Scientist: The target is an Ig-like domain-containing protein from Acropora, possibly just one domain of it, with this sequence: MEKTITKLCLMLAMLYLVRMADAMTIESKVHGFTQPVITYFGLHNATGIAFIGSNISLTCTMENTIVGSFLKSGSPVAENERVTYLFQGSGNELYGNLEISQVKKDDSGVYTCVAYKAGIVVTREFVLKAVPYPSDVSSQSNNNTRSLE

The starting design is an 83-residue minibinder: DQSPEESVNEFLDRMEALGARAGDGELAIAESILRNAFAQYADEDPDLGRRIVRYLSAQLPHFPPERRPAVRSLIERMRDDLQ

Co-folded model of the target and the binder:
């Protein structure tokens, strides 16, 4: 008797989880419209490199969505005096810009742009690597004093 | 097709149905979407703003411990903005 009740509870839990997944999938198919798409996510110059001390913008271009967001290393990007973001819609497109001023080494990491519509989540990752500017000691006329400022 | 506010309400319907079974990944995505939605729509739709605050408040104990102070601070700022 107890074993039978336990199996039934486990089966009902499994059925519930399947229904949740099916409902999300079925709603996508029933709508018959183009799913959200992220067509671009990254730096304007299409590299993965930002120089420490520079100001950068990560641009996320999305279609068929009106709700977007940004993550860093799996956590929501927190706004502060250096890091801000904004999403703007135009027609069937949504544009996200994540601005980072005075880039620090700790700004390196995996950034995620998230697009949502009608139960469907689409993501795209971008790896940012914050690096120092190349050393340019050759411009100092063989000493620490700059002669051509 | 749905308005942005209807889309956010539908997202909240799904997340509320998931309840405490939302994992860390779903909660991170939800926080990110709802933070942006609040910033864009809560002034024009205070009921949506209050719904966002209620959801995040109810889910606060389910966030990873290291995330809870930041989420609590976010909720407090949202409440202040709604007044």
């Amino acid at each position: 008797m107890e074993k039978t009740i336990t199996k039934l509870c486990l089966m009902l839990a499994m059925l519930y989880l399947v229904r949740m997944a099916d409902a999300m999938t079925i709603e996508s198919k029933v709508h018959g419209f183009t799913q959200p798409v992220i067509t671009y996510f990254g730096l304007h110059n299409a590299t993965g490199i930002a120089f420490i001390g520079s100001n950068i913008s990560l641009t996320c271009t999305m279609e068929n969505t009106i709700v977007g967001s940004f993550l860093k290393s799996g956590s929501p990007v927190a706004e502060n005096e250096r890091v801000t973001y904004l999403f703007q819609g135009s027609g069937n497109e949504l544009y996200g810009n994540l601005e980072i001023s005075q880039v620090k080494k700790d700004d390196s990491g995996v950034y995620t742009c998230v697009a949502y519509k009608a139960g469907i989540v689409v993501t795209r990752e971008f790896v940012l690597k914050a690096v120092p500017y190349p050393s340019d000691v050759s411009s100092q006329s063989n000493n620490n004093t700059r002669s051509l400022e | 097709d749905q308005s942005p506010e209807e889309s956010v309400n539908e997202f909240l319907d799904r997340m509320e149905a998931l309840g405490a079974r939302a994992g860390d990944g779903e909660l991170a995505i939800a926080e990110s979407i709802l933070r942006n939605a609040f910033a864009q729509y809560a002034d024009e739709d205070p009921d949506l703003g209050r719904r966002i605050v209620r959801y995040l408040s109810a889910q606060l104990p389910h966030f990873p411990p290291e995330r809870r102070p930041a989420v609590r601070s976010l909720i407090e700022r949202m409440r202040d903005d709604l007044q």

How does it sit on the target?

Colleague: Its first two helices lie against the target's strands and neighbouring loops. That structure, like every structure and change in binding here, comes from computation rather than measurement.

On helix 1, binder Pro4, Glu10 and Phe11 rest against target Ile66, Ala118 and Tyr116, respectively. Target Glu27 lies near the like charge of binder Glu10 and forms a salt bridge with binder Arg14. On helix 2, binder Glu31 and Ser32 touch target Pro76, with the serine also hydrogen-bonding to target Ser69 and the Phe70 backbone. Binder Ile33 meets target Val67 and Tyr116, while binder Asn36 reaches target Gly68 and Phe87.

Scientist: What happens if the binder gets Glu10Lys, Ala17Val and Ile33Tyr together?

Colleague: Predicted affinity falls, so the starting design remains the parent sequence, the one new variants are built on. No reliable binding pose emerges. Lysine removes a possible repulsion from target Glu27, and binder Ala17 has no steady contact to lose. Tyrosine may be too bulky against target Val67 and Tyr116, but the three effects can't be separated.

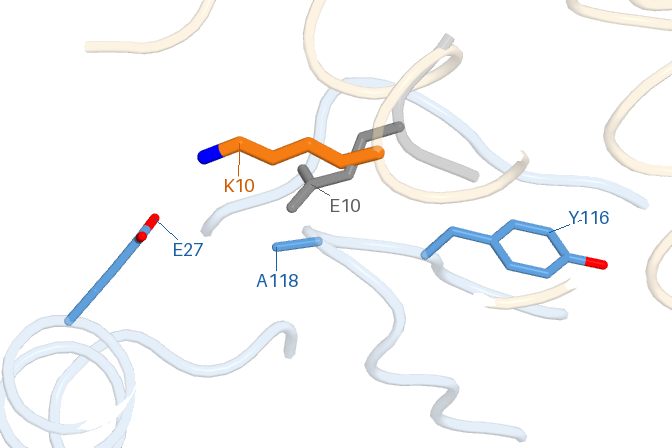
Binder Glu10Lys near target Glu27, Tyr116 and Ala118, with the old side chain gray, the new one orange and target residues blue. Each close-up shows one of several predicted models, with close polar atoms joined by dashes; only those that persist from model to model count as bonds in the text.

Scientist: And Asn36Thr, on helix 2?

Colleague: It is predicted to improve binding, and this variant becomes the parent sequence. Threonine keeps the hydrogen bond to the target's Gly68 backbone and trades packing against Phe87 for Val67 and Gly68. Its hydroxyl and methyl groups plausibly suit a spot where exposed backbone adjoins a nonpolar side chain. Elsewhere, binder Ser7 gains a hydrogen bond to the target's Ala118 backbone, while binder Ser32 loses its bond to target Phe70.

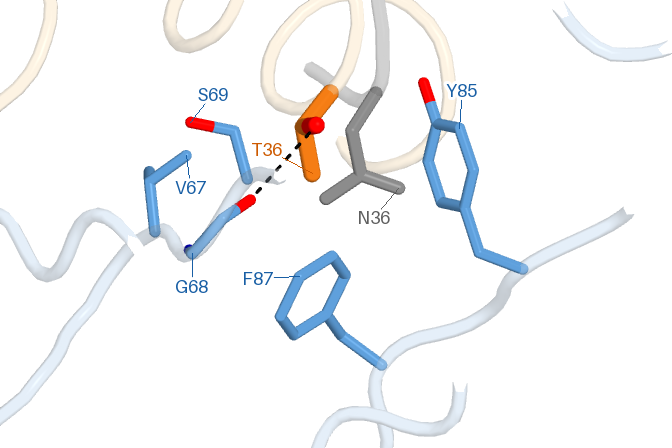
Binder Asn36Thr beside target Val67, Gly68 and Phe87.

Scientist: What does Ile29Glu do on the same helix?

Colleague: The predicted effect is strongly negative. The isoleucine only grazes target Leu71, Val114 and Val121, yet with glutamate the binder can't be placed with confidence. Those neighbours are all hydrophobic, so a carboxylate would probably give up water without finding a polar partner.

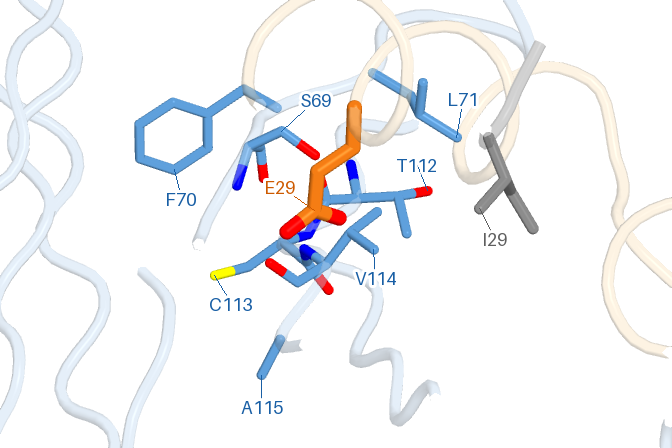
Binder Ile29Glu, overlaid on the parent's pose, near target Leu71, Thr112 and Val114.

Scientist: How about Ala17Met, on helix 1?

Colleague: Predicted affinity is essentially unchanged, so alanine stays. Neither side chain holds a steady contact with the target. Binder Gln2 picks up target Ala118, and binder Tyr41 picks up target Ile66, but without a clear benefit.

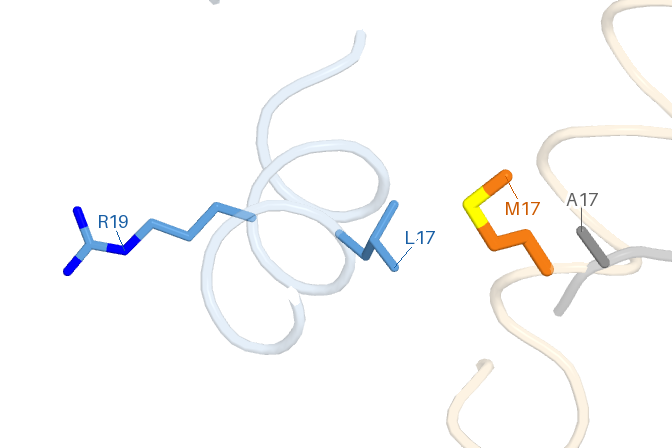
Binder Ala17Met with target Leu17 and Arg19.

Scientist: Suppose helix 2 takes Glu31Ile, Ser32Asn and Tyr41Phe.

Colleague: That is predicted to impair binding severely, leaving no dependable pose. In the parent sequence, binder Glu31 and Ser32 lean on target Pro76, the serine bonds to target Ser69, and binder Tyr41 brushes target Ile66 and Val67. The longer asparagine might not fit the serine's hydrogen-bond geometry, though any of the mutations could contribute.

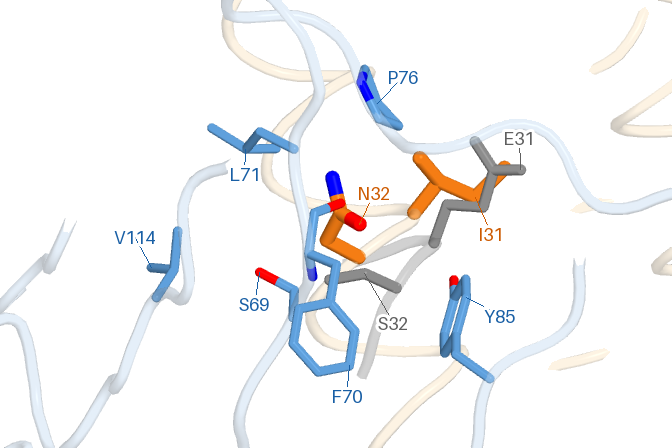
Binder Ser32Asn and Glu31Ile near target Ser69, Leu71 and Pro76.

Scientist: What about Glu31Lys alone?

Colleague: Predicted affinity falls sharply, and the binder's placement becomes uncertain. The glutamate's only steady contact is with target Pro76, which doesn't explain so large a loss. Reversing the charge may disturb the wider electrostatics or the binder's own helix.

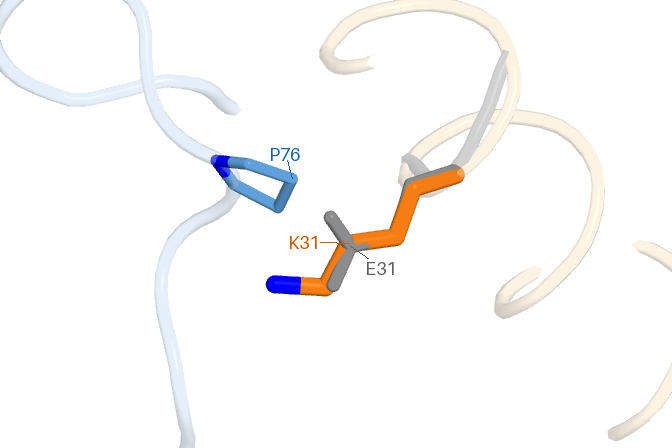
Binder Glu31Lys, superimposed on the parent's pose, beside target Pro76.

Scientist: Back on helix 1, how does Ser7Lys fare?

Colleague: It has a large negative predicted effect. Binder Ser7 nestles against target Ile66 and hydrogen-bonds with Tyr116 and Ala118 through backbone groups. The lysine variant has no convincing pose, perhaps because a long, positive side chain can't be accommodated so close to the target's main chain.

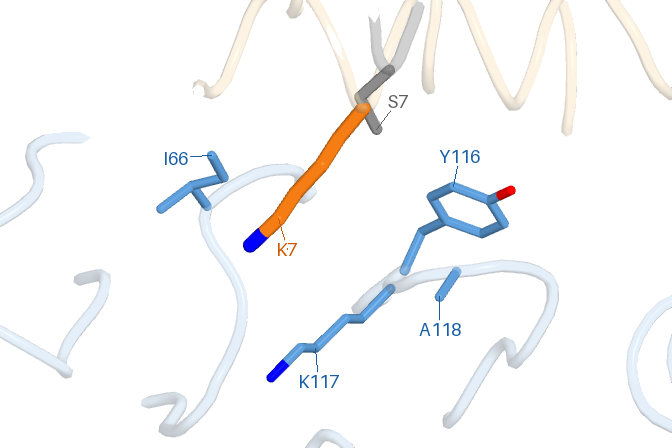
Binder Ser7Lys among target Ile66, Tyr116, Lys117 and Ala118.

Scientist: And Ser7Leu, combined with Glu26Gly and Ala37Arg on helix 2?

Colleague: Binding is predicted to be greatly impaired, with no trustworthy arrangement of the complex. Leucine removes the hydroxyl at binder position 7. Binder Glu26 has no lasting target contact, but glycine could loosen its helix, and arginine adds bulk and charge where binder Ala37 skims target Val67. No single cause can be picked out.

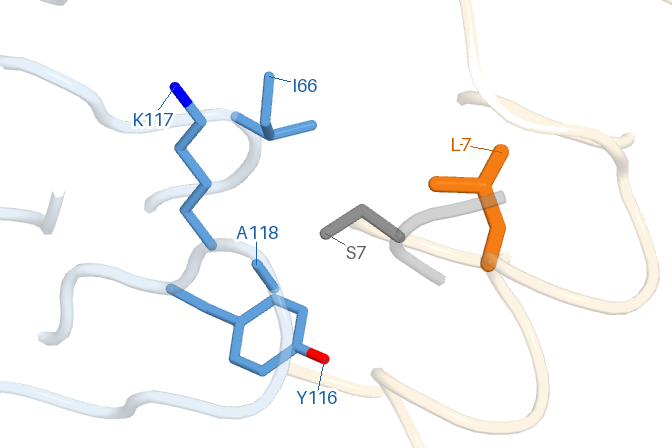
Binder Ser7Leu, overlaid on the parent's pose, near target Ile66, Tyr116 and Ala118.

Scientist: What does Ser7Asp do?

Colleague: Predicted affinity rises substantially, making this the new parent sequence. Aspartate keeps the contact with target Ile66 and the hydrogen bond to the Ala118 backbone. It also packs against target Tyr116 and hydrogen-bonds to it through the side chain, although binder Phe11 loses a backbone bond to that tyrosine. The site seems to suit a short polar residue, and a carboxylate offers more hydrogen-bond acceptors than a hydroxyl.

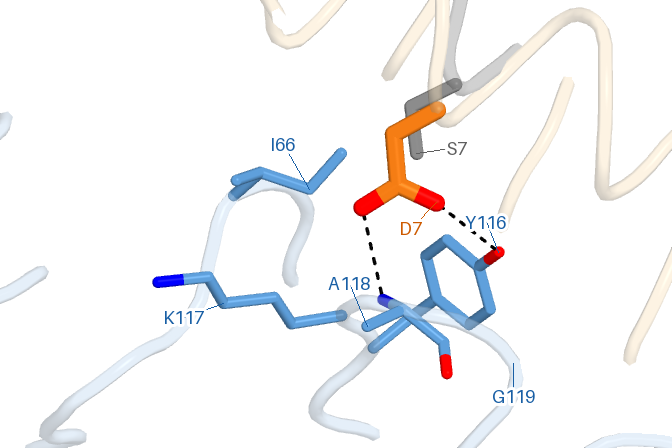
Binder Ser7Asp among target Ile66, Tyr116, Lys117 and Ala118.

Scientist: How do Gly25Tyr, Glu31Ile and Thr36Trp work out on helix 2?

Colleague: Their predicted effect is strongly negative, and the pose is unresolved. Binder Thr36 now fits against target Val67, Gly68 and Phe87 while bonding to the Gly68 backbone, so tryptophan could well overcrowd it. The variant also replaces binder Glu31 beside target Pro76 and adds a ring at position 25, which has no steady contact, so the cause remains open.

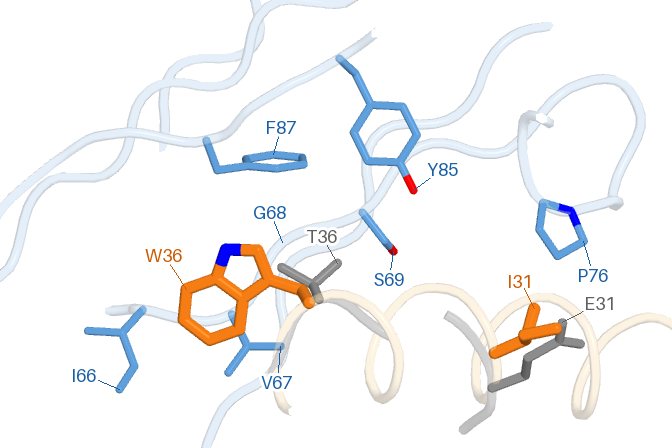
Binder Thr36Trp and Glu31Ile with target Val67, Gly68, Pro76 and Phe87.

Scientist: What about Arg14Met, Ala28Trp and Ile29Met?

Colleague: Predicted affinity drops steeply, and no clear binding mode remains. In this parent sequence, binder Arg14 has no stable target partner, Ala28 lightly touches target Leu71, Gly74 and Pro76, and binder Ile29 rests on target Val121. Tryptophan may need more room than that gap offers, or flexible methionine may pack less well than isoleucine.

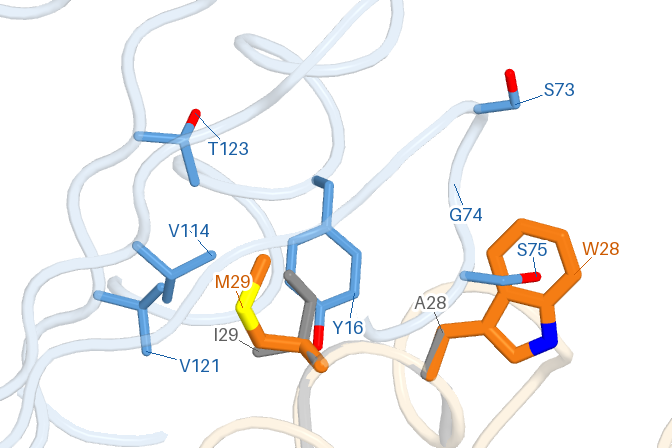
Binder Ala28Trp and Ile29Met, laid over the parent's pose, near target Gly74, Val114 and Val121.

Scientist: And Val8Thr, Ile29Leu and Ser32Ala?

Colleague: Together they are predicted to impair binding badly, with no reliable placement. Alanine lacks the hydroxyl that binder Ser32 offers target Ser69. Leucine changes the branching against target Val121, and threonine adds polarity where binder Val8 grazes target Ile66 and Val67. Their separate costs are unknown, but conservative mutations evidently needn't be harmless.

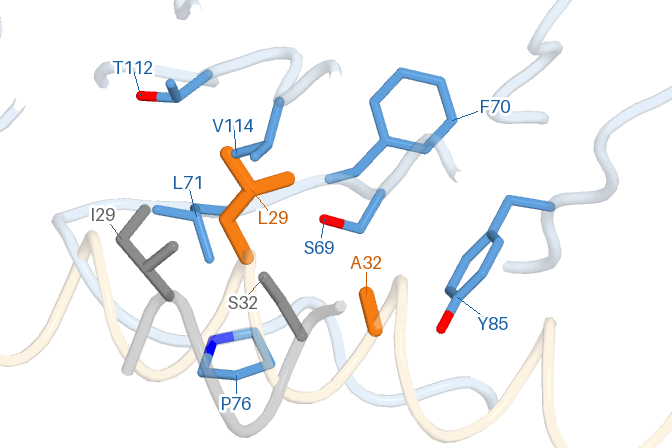
Binder Ile29Leu and Ser32Ala, overlaid on the parent's pose, near target Ser69, Leu71 and Val114.

Scientist: What happens with Glu10Leu, on helix 1?

Colleague: The predicted effect is positive, and leucine joins the parent sequence. The glutamate has no steady contact at this stage, whereas leucine lies against target Ala118 and Gly119. A nonpolar side chain probably covers these small loop residues better. Binder Asp7 also gains contact with target Lys117, and binder Phe11 recovers its backbone bond to target Tyr116. In exchange, binder Pro4, Ile29 and Thr36 lose packing against target Ile66, Val121 and Gly68, respectively.

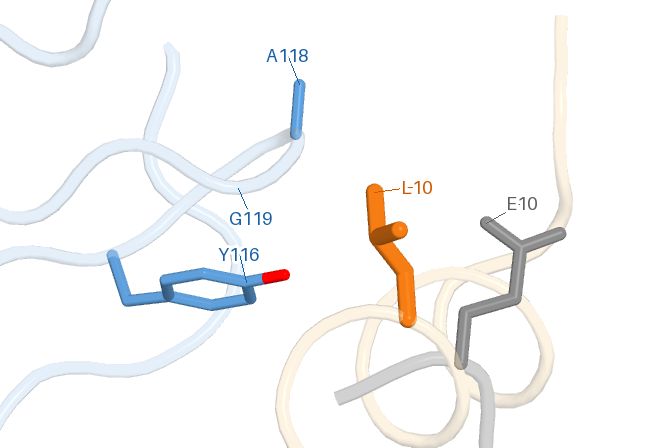
Binder Glu10Leu beside target Tyr116, Ala118 and Gly119.

Scientist: How about Gln2Leu, Gly25Arg and Tyr41Phe?

Colleague: Predicted affinity rises, and all three are carried forward. Where glycine has no steady partner, binder Arg25 reaches from helix 2 to hydrogen-bond with target Thr123 and form a salt bridge with Glu125. Binder position 2, in a loop, stays disengaged, and position 41 remains marginal, with phenylalanine just brushing target Val67. The new polar contacts offer a plausible explanation, but no variant isolates the arginine.

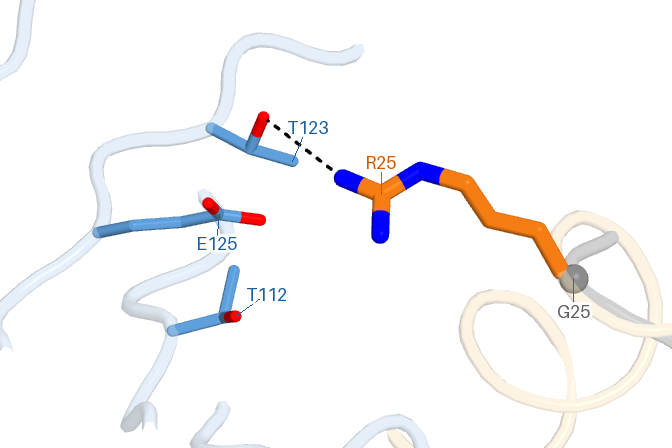
Binder Gly25Arg with target Thr112, Thr123 and Glu125.

Scientist: What does Arg67His do, over on the binder's helix 4?

Colleague: The predicted effect is about neutral, so the parent sequence keeps arginine. Its packing against target Ser75 gives way to a glancing contact between histidine and target Pro76. Binder Arg25 also loses its hydrogen bond to target Thr123, which suggests that bond is dispensable.

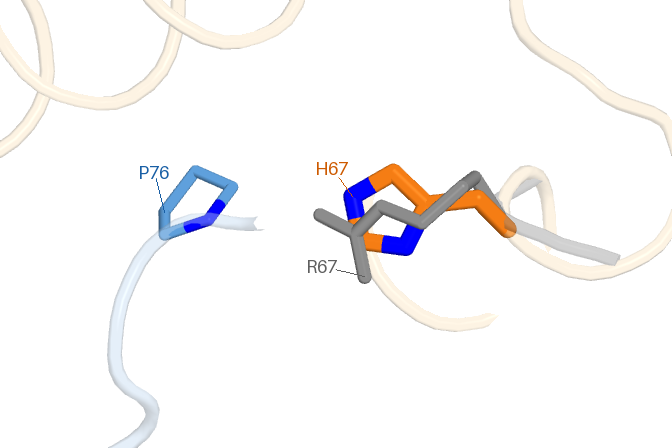
Binder Arg67His near target Pro76, with the old binder laid onto the new pose.

Scientist: And Ile33Tyr by itself?

Colleague: It is predicted to impair binding greatly, leaving no credible pose. Binder Ile33 sits in a hydrophobic patch formed by target Val67, Val114 and Tyr116. A larger ring with a polar tip probably can't fit there, which may also account for the earlier combination containing this mutation.

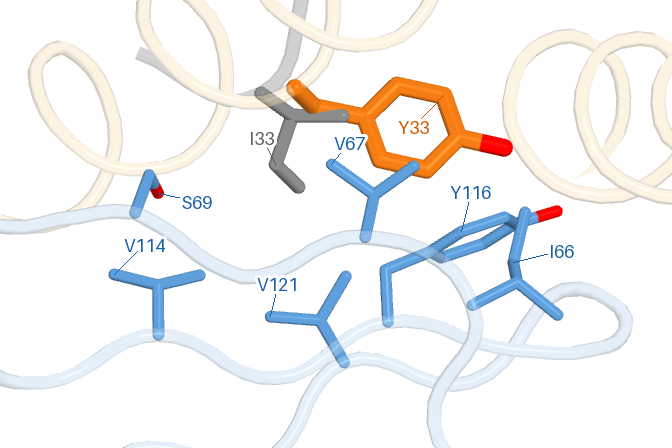
Binder Ile33Tyr, superimposed on the parent's pose, among target Val67, Val114 and Tyr116.

Scientist: What if Leu10Val and Ser32Gln accompany Arg67His?

Colleague: Predicted affinity falls a long way, and the complex is poorly defined. Replacing binder Arg67 beside target Ser75 is roughly neutral alone, so suspicion rests on the others. Valine may not reach target Ala118 as leucine does, and glutamine may be too long for the serine's place by target Ser69 and Pro76.

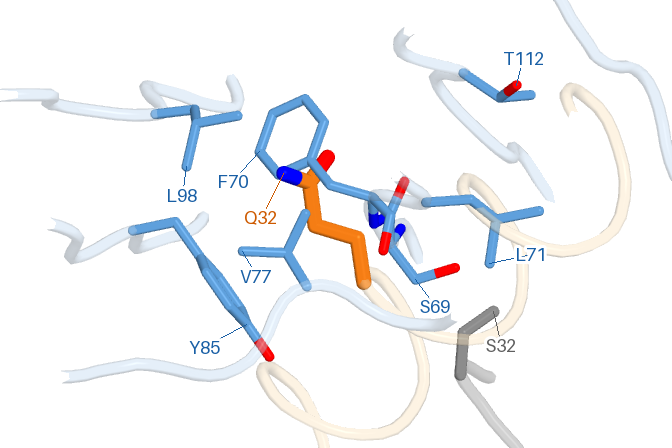
Binder Ser32Gln, laid over the parent's pose, near target Ser69, Phe70 and Tyr85.

Scientist: How does Asp7Met fare?

Colleague: The predicted effect is heavily negative, with no dependable pose. Binder Asp7 lies against target Ile66, Tyr116 and Lys117, and hydrogen-bonds to Tyr116 and the Ala118 backbone. Methionine is longer and can't reproduce the carboxylate's bonds. Like the lysine and leucine variants, it is consistent with a need for a short polar side chain.

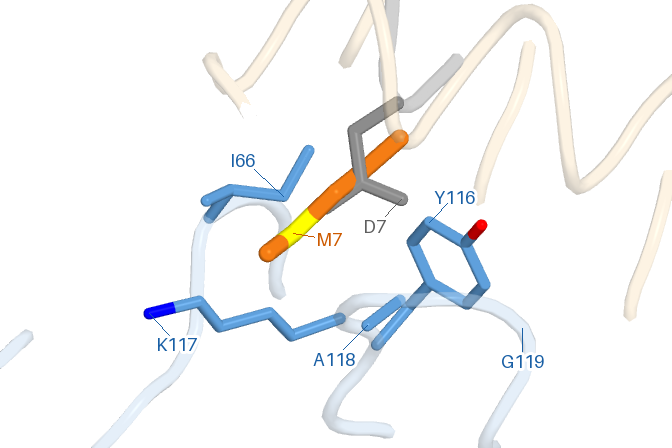
Binder Asp7Met, overlaid on the parent's pose, among target Ile66, Tyr116, Lys117 and Ala118.

Scientist: Which design comes out best overall?

Colleague: The one carrying Gln2Leu, Ser7Asp, Glu10Leu, Gly25Arg, Asn36Thr and Tyr41Phe. It is predicted to bind far better than the starting design, with a confidently modelled interface. Its sequence is: DLSPEEDVNLFLDRMEALGARAGDRELAIAESILRTAFAQFADEDPDLGRRIVRYLSAQLPHFPPERRPAVRSLIERMRDDLQ

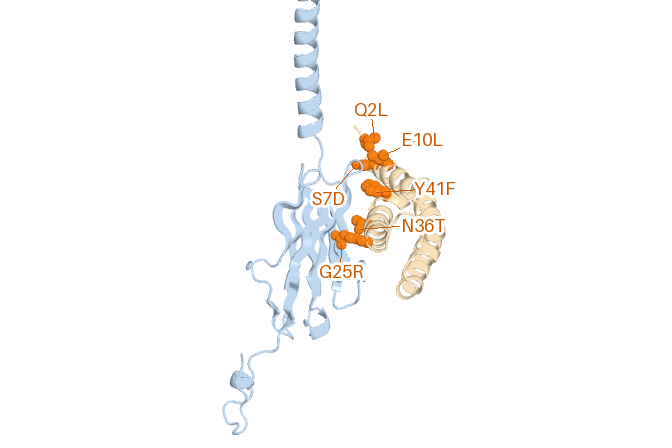
The whole final complex, with the target pale blue, the binder pale orange and side chains that differ from the start as orange spheres.

Scientist: So what does this target want from a binder?

Colleague: On helix 1, the predictions favor a short hydrogen-bonding residue at position 7, especially aspartate, against target Tyr116 and the Ala118 backbone. They also favor leucine at binder position 10, over target Ala118. Binder Phe11 rests on target Tyr116, and binder Arg14 bonds to the target's Gly119 backbone, though neither is varied alone.

On helix 2, they favor isoleucine at 33 for the target's Val67, Val114 and Tyr116 patch, and threonine at 36 for its Gly68 backbone. Isoleucine at 29 and glutamate at 31 are worth keeping. Binder Ser32 facing target Ser69 and binder Arg25 facing target Glu125 also look useful, although that evidence comes from combined mutations.

The predictions argue against lysine or large nonpolar residues at binder position 7, a negative charge at 29, a positive charge at 31 and tyrosine at 33. Less certainly, they discourage extra bulk at 28, 32 and 36, where helix 2 appears to need compact side chains to lie close to the target.